The surface this nanobody covers is a stretch of beta sheet, with its adjoining loops and part of a helix, on the beta subunit of the nitrogenase molybdenum-iron protein from Lacrimispora. The target sequence may represent just one domain of that subunit. All structures and changes in binding here come from computation, not experiment.

Target: MKNQKRKRVGARRKKEYSRREGLHRLLDLVLDINGINRRDHEITGNLPTAFFDFSGHTAAAHMRVYTSGWGSGQDHEWCCDVWEDGDINEAIKQLEKLKFDLRSGANEPT

Starting nanobody: QVQLVESGGGLVQPGGSLRLSCAASGSTFSINSMGWYRQAPGKQRELVAHINSAGYIYYADSVKGRFTISRDNAKNTVYLQMNSLKPEDTAVYYCNEAKSTIIFKGEVTTSSDNSWGQGTQVTVSS

In silico complex, binder last:
């Protein structure tokens, strides 16, 4: 009914992605979170670091996000695995939420 | 459909070790993302360890350094090596396969079409 119920920057709309479009969208989101330049704790500190992997054997997408930066001995806090017939639109929704939260919550917890 | 069969549970004294196995059947491509969960009496089921087909691993804080998840793709099997067992580890352990899995700060979201085994009892008692 009201697909555009708000006139905000980056107006939202409901979108269902095909599998291929969804994979492109997931990679775009990973790149938005990480940036396209090298992450190095000594240089970039606690900036979020994201990984994207596509398995050719299973056609699955795997993503990991170190929300407080990548470093020796640190674990990722967010991960997502999407199998060939998994819900790629839910994965996109969750990664979009993570991206938003990371930009809004620049003040890292601890 | 994916069928999951757990084995290796039992009774062990504190400080002991057990190795759980989860054999997946039904499709060689179904082993994409596998997890071990546990449920103690009166508690909610919780994630213990998770491994994807690329080998990325997540552990709950309560088991880090004591438990090791691994997979053998040739056998379609996922293992949980449990060392230095404590009474608090007593639970039914379940194997899970999900078509999509999201983990954030220990919170787990899975697709509704995931698969679970029947569980194997682990009891740590003197």
């Amino acid at each position: 009914m009201k697909n555009q119920k708000r006139k905000r920057v980056g107006a939202r709309r409901k979108k269902e992605y095909s599998r291929r479009e969804g994979l492109h969208r997931l990679l775009d989101l990973v790149l938005d979170i990480n940036g396209i330049n090298r992450r190095d704790h000594e240089i970039t500190g606690n900036l979020p670091t994201a990984f994207f992997d596509f398995s050719g054997h299973t056609a699955a997408a795997h993503m990991r996000v170190y929300t407080s930066g990548w470093g020796s001995g640190q674990d990722h806090e967010w991960c997502c695995d999407v199998w060939e017939d998994g819900d790629i639109n839910e994965a996109i929704k969750q990664l979009e939420k993570l991206k938003f939260d990371l930009r809004s919550g620049a003040n890292e917890p601890t | 459909q994916v069928q999951l069969v757990e084995s290796g549970g039992g009774l062990v004294q504190p400080g002991g070790s057990l190795r759980l196995s989860c054999a997946a059947s039904g499709s060689t491509f179904s082993i994409n993302s596998m997890g071990w969960y546990r449920q103690a009496p009166g508690k909610q089921r919780e994630l213990v360890a998770h491994i994807n087909s690329a080998g990325y691993i997540y552990y709950a804080d309560s088991v880090k350094g004591r438990f090791t998840i691994s997979r053998d793709n040739a056998k379609n099997t996922v293992y949980l090596q449990m060392n230095s067992l404590k009474p608090e580890d007593t639970a039914v352990y379940y194997c899970n396969e999900a078509k999509s899995t999201i983990i954030f700060k220990g919170e787990v979201t899975t697709s509704s079409d995931n698969s679970w085994g029947q569980g194997t009892q682990v009891t740590v008692s003197s």

Numbering runs sequentially along each chain rather than following an antibody scheme. Every mutation is in the binder, and each candidate is built on and compared with the incumbent, the best design so far.

What happens with leucine in place of Ile103 and methionine in place of Phe104? Both sit in CDR3. Ile103 pairs its backbone with target Cys79 and rests against it, while Phe104 lies against target Glu77, Trp78 and Leu98.

Prediction: The candidate binds worse, and the incumbent stays. No reliable pose emerges, so there are no new contacts to explain the loss or pin it on either mutation.

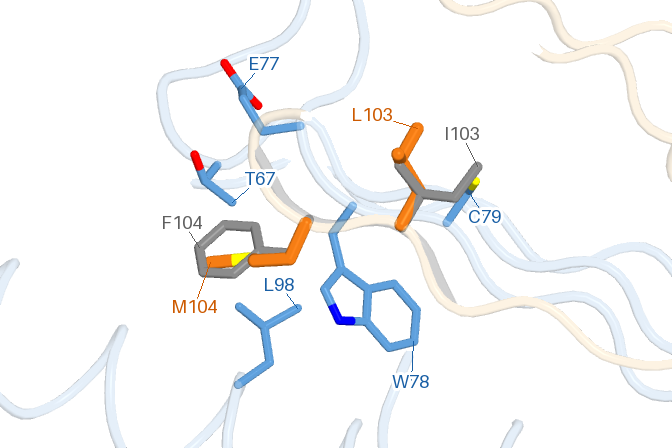
Leucine at 103 and methionine at 104 near target Glu77, Trp78, Cys79 and Leu98, with old side chains gray, new ones orange and target residues blue. Throughout, dashed lines are the polar contacts of just the one model drawn; only those that persist from model to model count as bonds in the text.

What about phenylalanine in place of Ser33, with threonine in place of Ser100? Ser33, in CDR1, hydrogen-bonds to target Asp81, and Ser100, in CDR3, touches target Val82.

Prediction: The modelled interaction gets much stronger, and both mutations are carried forward. Phe33 lies against target His62, Asp81 and Trp83. Thr100 keeps the Val82 contact and adds a hydrogen bond to the backbone of target Asp87. The ring probably buries surface that serine leaves open, though either mutation could contribute.

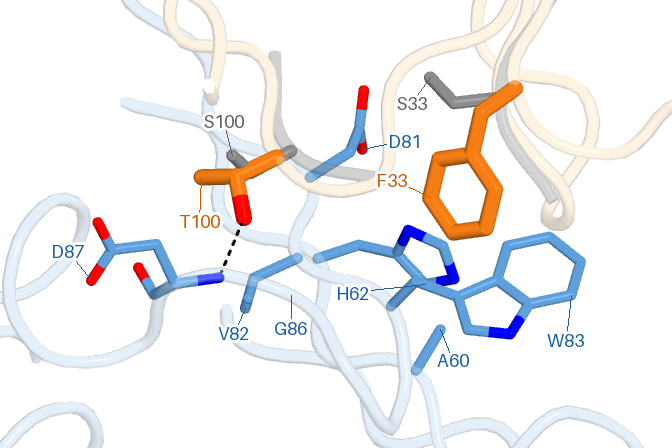
Phenylalanine at 33 and threonine at 100 with target His62, Asp81, Val82, Trp83 and Asp87.

Does glycine in place of Thr110 matter? This CDR3 threonine has no consistent contact with the target.

Prediction: Affinity is higher, and Gly110 joins the incumbent. It only grazes target Gln94, but binder Thr109 gains a backbone hydrogen bond to that residue, and binder Thr100 and Ile102 settle against target Asp87 and Glu90, respectively. Glycine's flexibility may let the loop fit more closely.

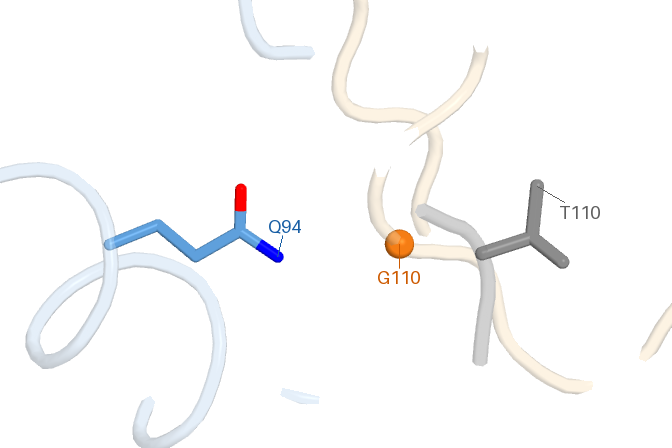
Glycine at 110 beside target Gln94.

How does arginine fare in place of Phe33? In the incumbent, the ring contacts target Ala60, His62, Asp81, Val82 and Trp83.

Prediction: The candidate binds worse and is set aside. Arg33 forms a salt bridge with Asp81 and still touches Trp83, but leaves the other residues, and binder His50 loses its hydrogen bond to Asp81. Pairing charges apparently does not repay the lost packing.

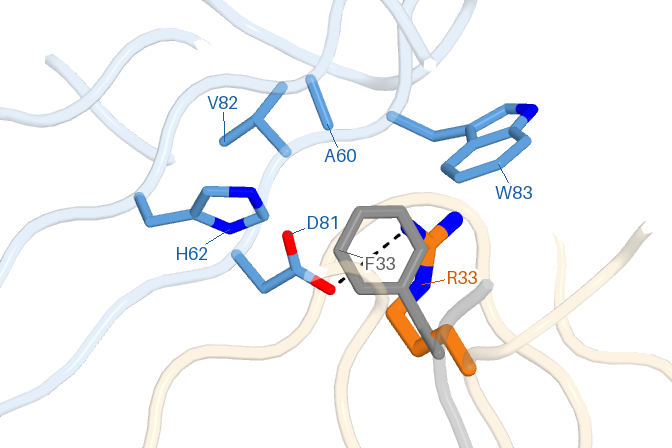
Arginine at 33 with target Ala60, His62, Asp81, Val82 and Trp83.

And arginine in place of Ala54? This small CDR2 residue only brushes target Asp53 and His62.

Prediction: The modelled interaction gets weaker, so alanine stays. Arg54 contacts both residues and forms a salt bridge with Asp53, while binder Tyr56 and Tyr58 gain contacts. However, binder His50 and Ser53 lose hydrogen bonds to target Asp81 and His62, respectively, and the salt bridge from framework Lys64 to target Asp75 breaks. The long side chain may shift CDR2.

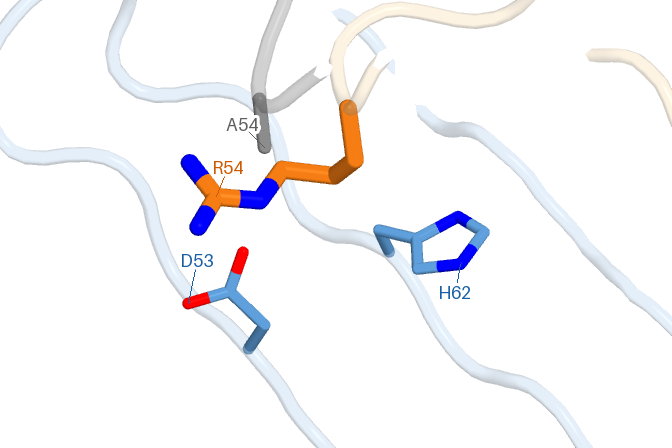
Arginine at 54 beside target Asp53 and His62.

What follows from tyrosine in place of Lys99 and isoleucine in place of Phe104? Lys99, in CDR3, pairs its backbone with target Trp83 and forms a salt bridge with target Asp85. Phe104 rests on target Glu77, Trp78 and Leu98.

Prediction: Affinity is much lower, and both mutations are dropped. The binder has no dependable pose. Losing the positive charge, the ring at 104, or both could be responsible.

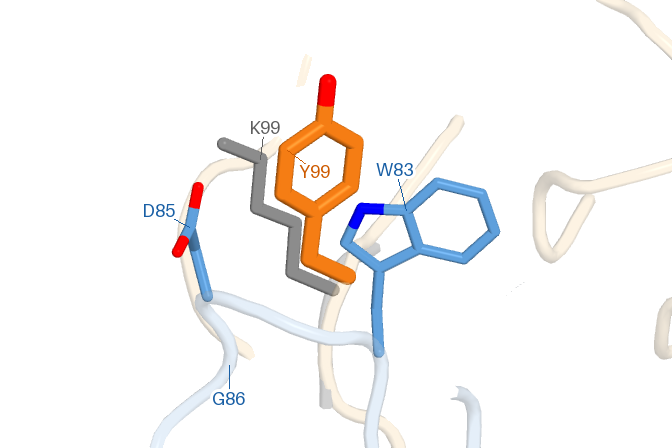
Tyrosine at 99 near target Trp83, Asp85 and Gly86.

What comes of aspartate in place of Tyr58 and valine in place of Thr101? Tyr58, in CDR2, skims target His76, and Thr101, in CDR3, pairs its backbone with target Asp81.

Prediction: The candidate binds better and becomes the incumbent. Asp58 sits against His76 and hydrogen-bonds to it, while Val101 preserves the backbone pairing. Binder Lys64 loses its salt bridge, and binder Ile102 leaves target Glu90. The new hydrogen bond may help, as may valine's liking for strands, but their effects cannot be separated.

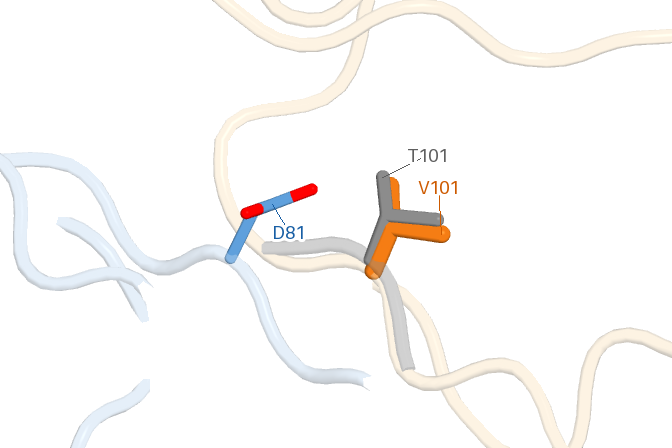
Valine at 101 beside target Asp81.

How does the interface respond to asparagine in place of Ile102? This CDR3 isoleucine nestles against target Trp78, Cys80 and Gln94, between strand and helix.

Prediction: The modelled interaction gets much weaker, and Ile102 remains. Asn102 touches the same residues and even hydrogen-bonds to the backbone of target Cys79, although several CDR1 and CDR2 contacts disappear. The site probably favors a hydrophobic group, since burying an amide means stripping away its water.

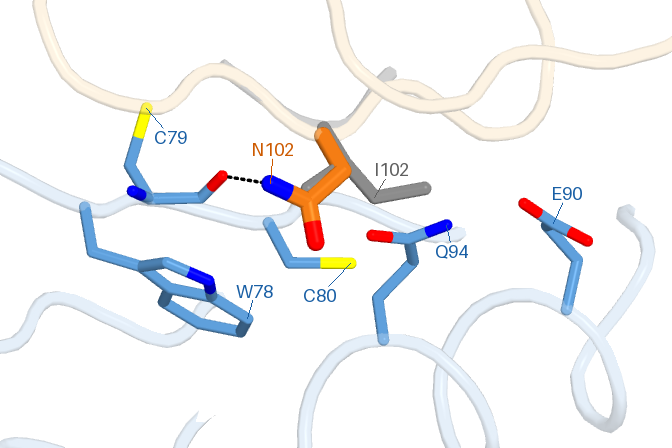
Asparagine at 102 with target Trp78, Cys79, Cys80 and Gln94.

What about phenylalanine in place of Tyr56, plus isoleucine in place of Val101? Tyr56, in CDR2, leans on target Arg64 and hydrogen-bonds to it. Val101 pairs its backbone with target Asp81.

Prediction: Affinity is about the same, and the incumbent stands. Phe56 keeps the packing without the hydrogen bond, Ile101 keeps the backbone pairing, and binder Lys105 comes to rest on target Glu77. Unless the effects cancel, the tyrosine hydroxyl seems to matter little.

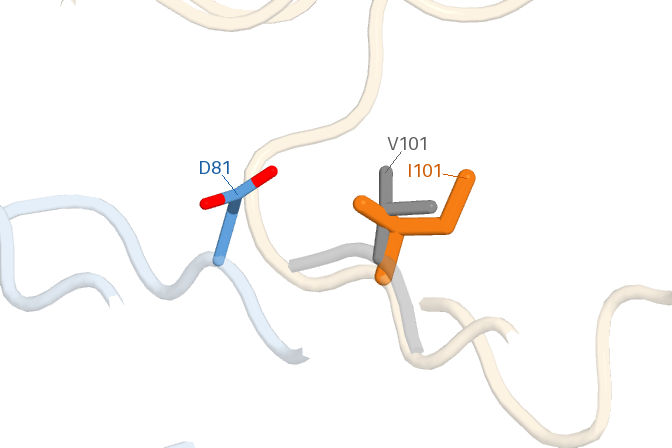
Isoleucine at 101 beside target Asp81.

What does threonine do in place of Ile31? This CDR1 isoleucine contacts target His57 and Thr58.

Prediction: The candidate binds about as well, and is not adopted. Thr31 makes no lasting contact, and binder Tyr56 loses its hydrogen bond to target Arg64. The isoleucine's contacts appear to be worth little.

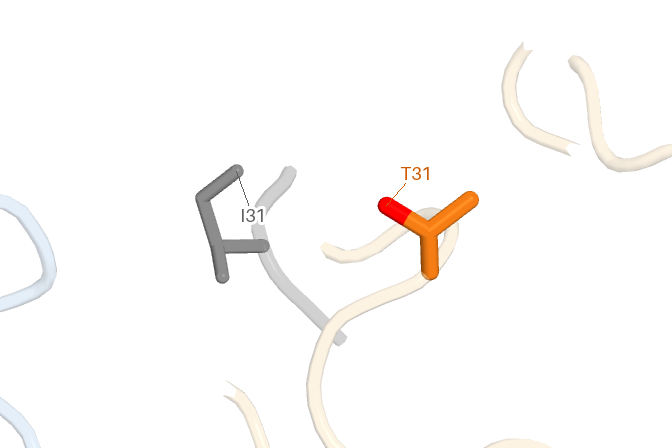
Threonine at 31, with the old binder laid onto the new pose and no target residue near enough to draw.

What changes with arginine in place of Lys99 and valine in place of Thr109? Lys99 engages target Trp83 and Asp85, while Thr109, in CDR3, hydrogen-bonds to target Gln94 through both backbone and side chain.

Prediction: The modelled interaction is essentially unchanged, so the incumbent holds. Arg99 reproduces lysine's contacts, salt bridge included, Val109 retains the backbone bond, and binder Ile102 regains target Glu90. Either positive residue seems to serve at 99.

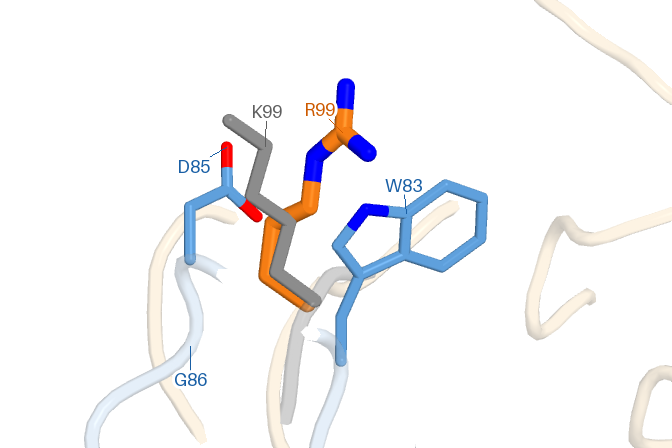
Arginine at 99 with target Trp83, Asp85 and Gly86.

How about aspartate in place of Ile102 and methionine in place of Ile103? The first isoleucine contacts target Trp78, Cys80 and Gln94, and the second pairs with target Cys79.

Prediction: The candidate binds far worse and is discarded. No trustworthy pose is found. A charge at 102 would plausibly be costly in a site that disfavors asparagine, but methionine may share the blame.

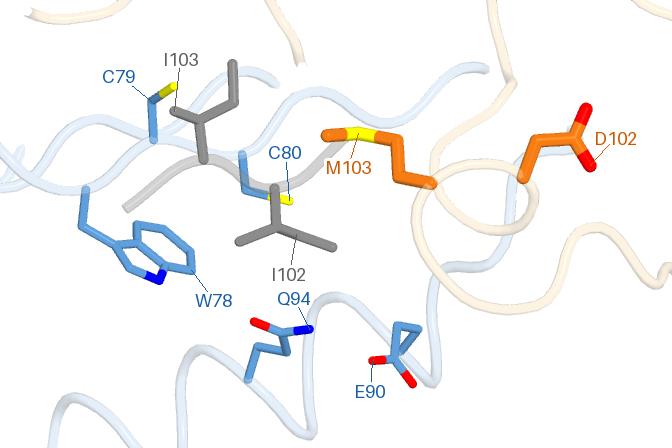
Aspartate at 102 and methionine at 103, laid onto the earlier design's pose, near target Trp78, Cys79, Cys80 and Gln94.

Where do phenylalanine in place of Asp58 and serine in place of Ile102 lead? Asp58 hydrogen-bonds to target His76, and Ile102 lies against target Trp78, Cys80 and Gln94.

Prediction: Affinity is lower, and neither mutation is kept. Phe58 only grazes His76, and Ser102 no longer reaches Trp78. Gains elsewhere, including the restored salt bridge of binder Lys64, do not compensate. Either lost contact could explain the decline.

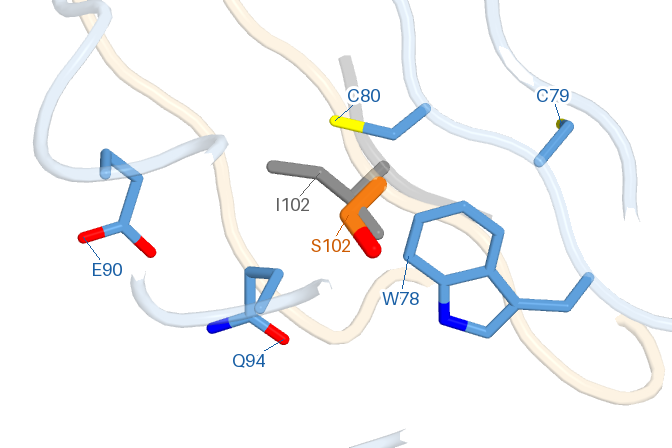
Serine at 102 with target Trp78, Cys80 and Gln94.

What is the effect of serine in place of Ile31? The isoleucine still touches target His57 and Thr58.

Prediction: The modelled interaction gets stronger, and Ser31 enters the incumbent. It contacts target Thr58 and Trp83, and its backbone hydrogen-bonds to Trp83. Elsewhere, binder Lys64 regains its salt bridge, while CDR2 both gains and loses contacts. Since threonine brings no such benefit, a small, unbranched side chain may be what lets CDR1 approach Trp83.

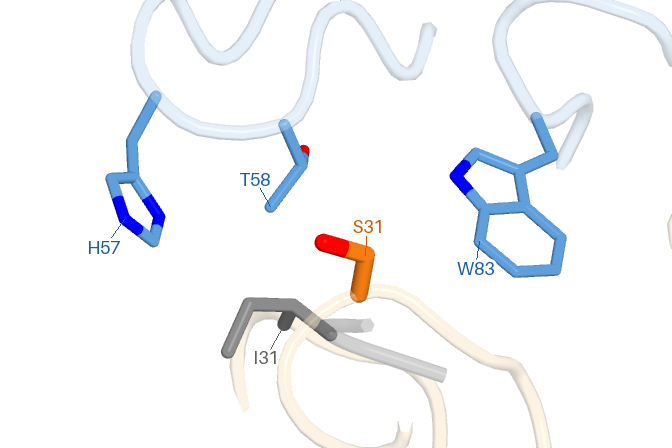
Serine at 31 with target His57, Thr58 and Trp83.

What happens with glutamate in place of Lys99 and serine in place of Thr100? Lys99 forms its salt bridge with target Asp85, while Thr100 touches target Val82 and hydrogen-bonds to the backbone of target Asp87.

Prediction: Affinity is far lower, so the incumbent is retained. Ser100 keeps both interactions, but Glu99 puts a negative charge beside Asp85, and binder Ser31 loses its backbone bond to target Trp83. Repulsion is the likeliest cause, though it is not tested alone.

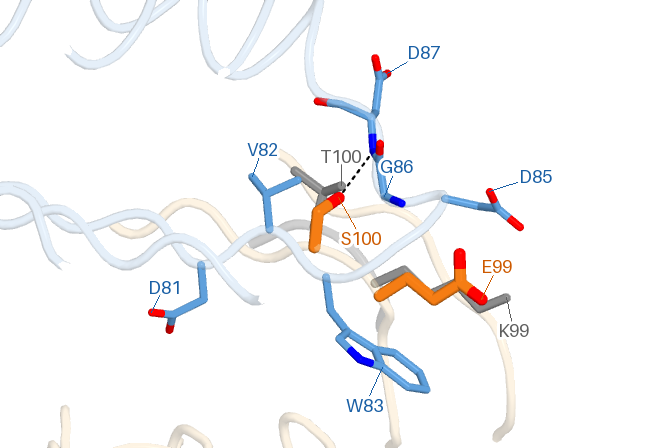
Glutamate at 99 and serine at 100 with target Val82, Trp83, Asp85 and Asp87.

And threonine in place of Ser30, with tryptophan in place of Phe33? Ser30, in CDR1, just brushes target Thr58, whereas Phe33 spans target Ala60, His62, Asp81, Val82 and Trp83.

Prediction: The candidate binds much worse and is not kept. Its placement on the target is uncertain. Tryptophan may be too bulky for the site, but a role for Thr30 cannot be excluded.

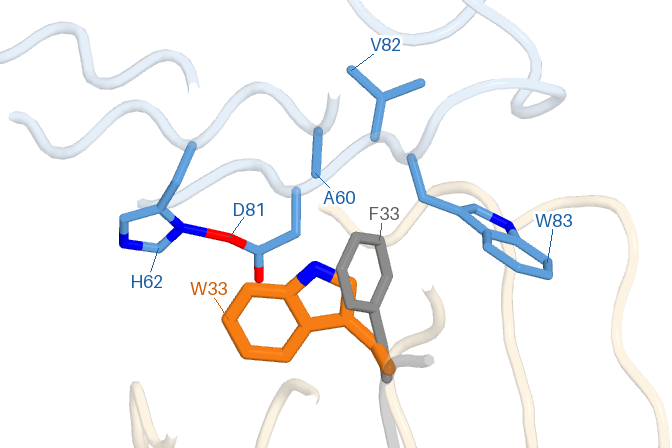
Tryptophan at 33 near target Ala60, His62, Asp81, Val82 and Trp83.

What if the binder has serine, its original residue, in place of Phe33? The ring covers that same patch around target Asp81 and Trp83.

Prediction: The modelled interaction gets weaker, and Phe33 stays. Ser33 hydrogen-bonds to Asp81 and Trp83 but leaves target Ala60, His62 and Val82, and binder Thr28 and Ser31 each lose an interaction with Trp83. This single mutation shows that phenylalanine contributes in its own right, probably through broad packing.

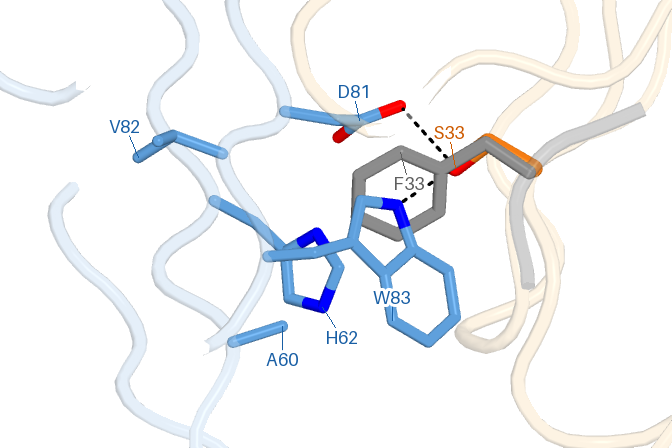
Serine at 33 with target Ala60, His62, Asp81, Val82 and Trp83.

The best design overall carries Ser31, Phe33, Asp58, Thr100, Val101 and Gly110. It is predicted to bind far better than the starting nanobody, and its modelled interface is a confident one.

Final nanobody: QVQLVESGGGLVQPGGSLRLSCAASGSTFSSNFMGWYRQAPGKQRELVAHINSAGYIDYADSVKGRFTISRDNAKNTVYLQMNSLKPEDTAVYYCNEAKTVIIFKGEVTGSSDNSWGQGTQVTVSS

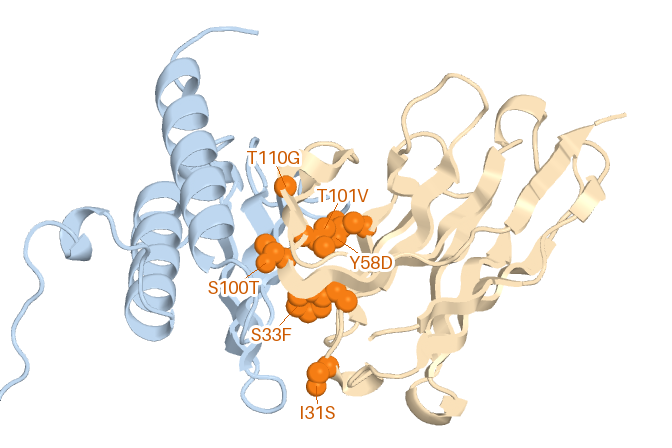
The whole final complex, with the target pale blue, the binder pale orange and side chains that differ from the start as orange spheres.

The predictions favor a CDR3 that runs alongside the target's strand, with binder positions 99, 101, 103 and 105 pairing backbones with target Trp83, Asp81, Cys79 and Glu77. On that scaffold they favor a positive side chain at 99 facing target Asp85, and hydrophobic isoleucine at 102 against target Trp78 and Cys80. Flexible glycine suits 110, and Ile103 and Phe104 are best kept, although neither is tested alone.

Outside CDR3, they favor phenylalanine at binder position 33, across target His62, Asp81 and Trp83, and small residues at 31 and 54. Asp58, Thr100 and Val101 come from successful pairs of mutations, so their individual worth is less certain.

The predictions argue against polar residues at 102, probably a negative charge at 99, and possibly extra bulk at 33. Above all, they discourage adding a salt bridge or hydrogen bond at the expense of good packing or of the contacts around it.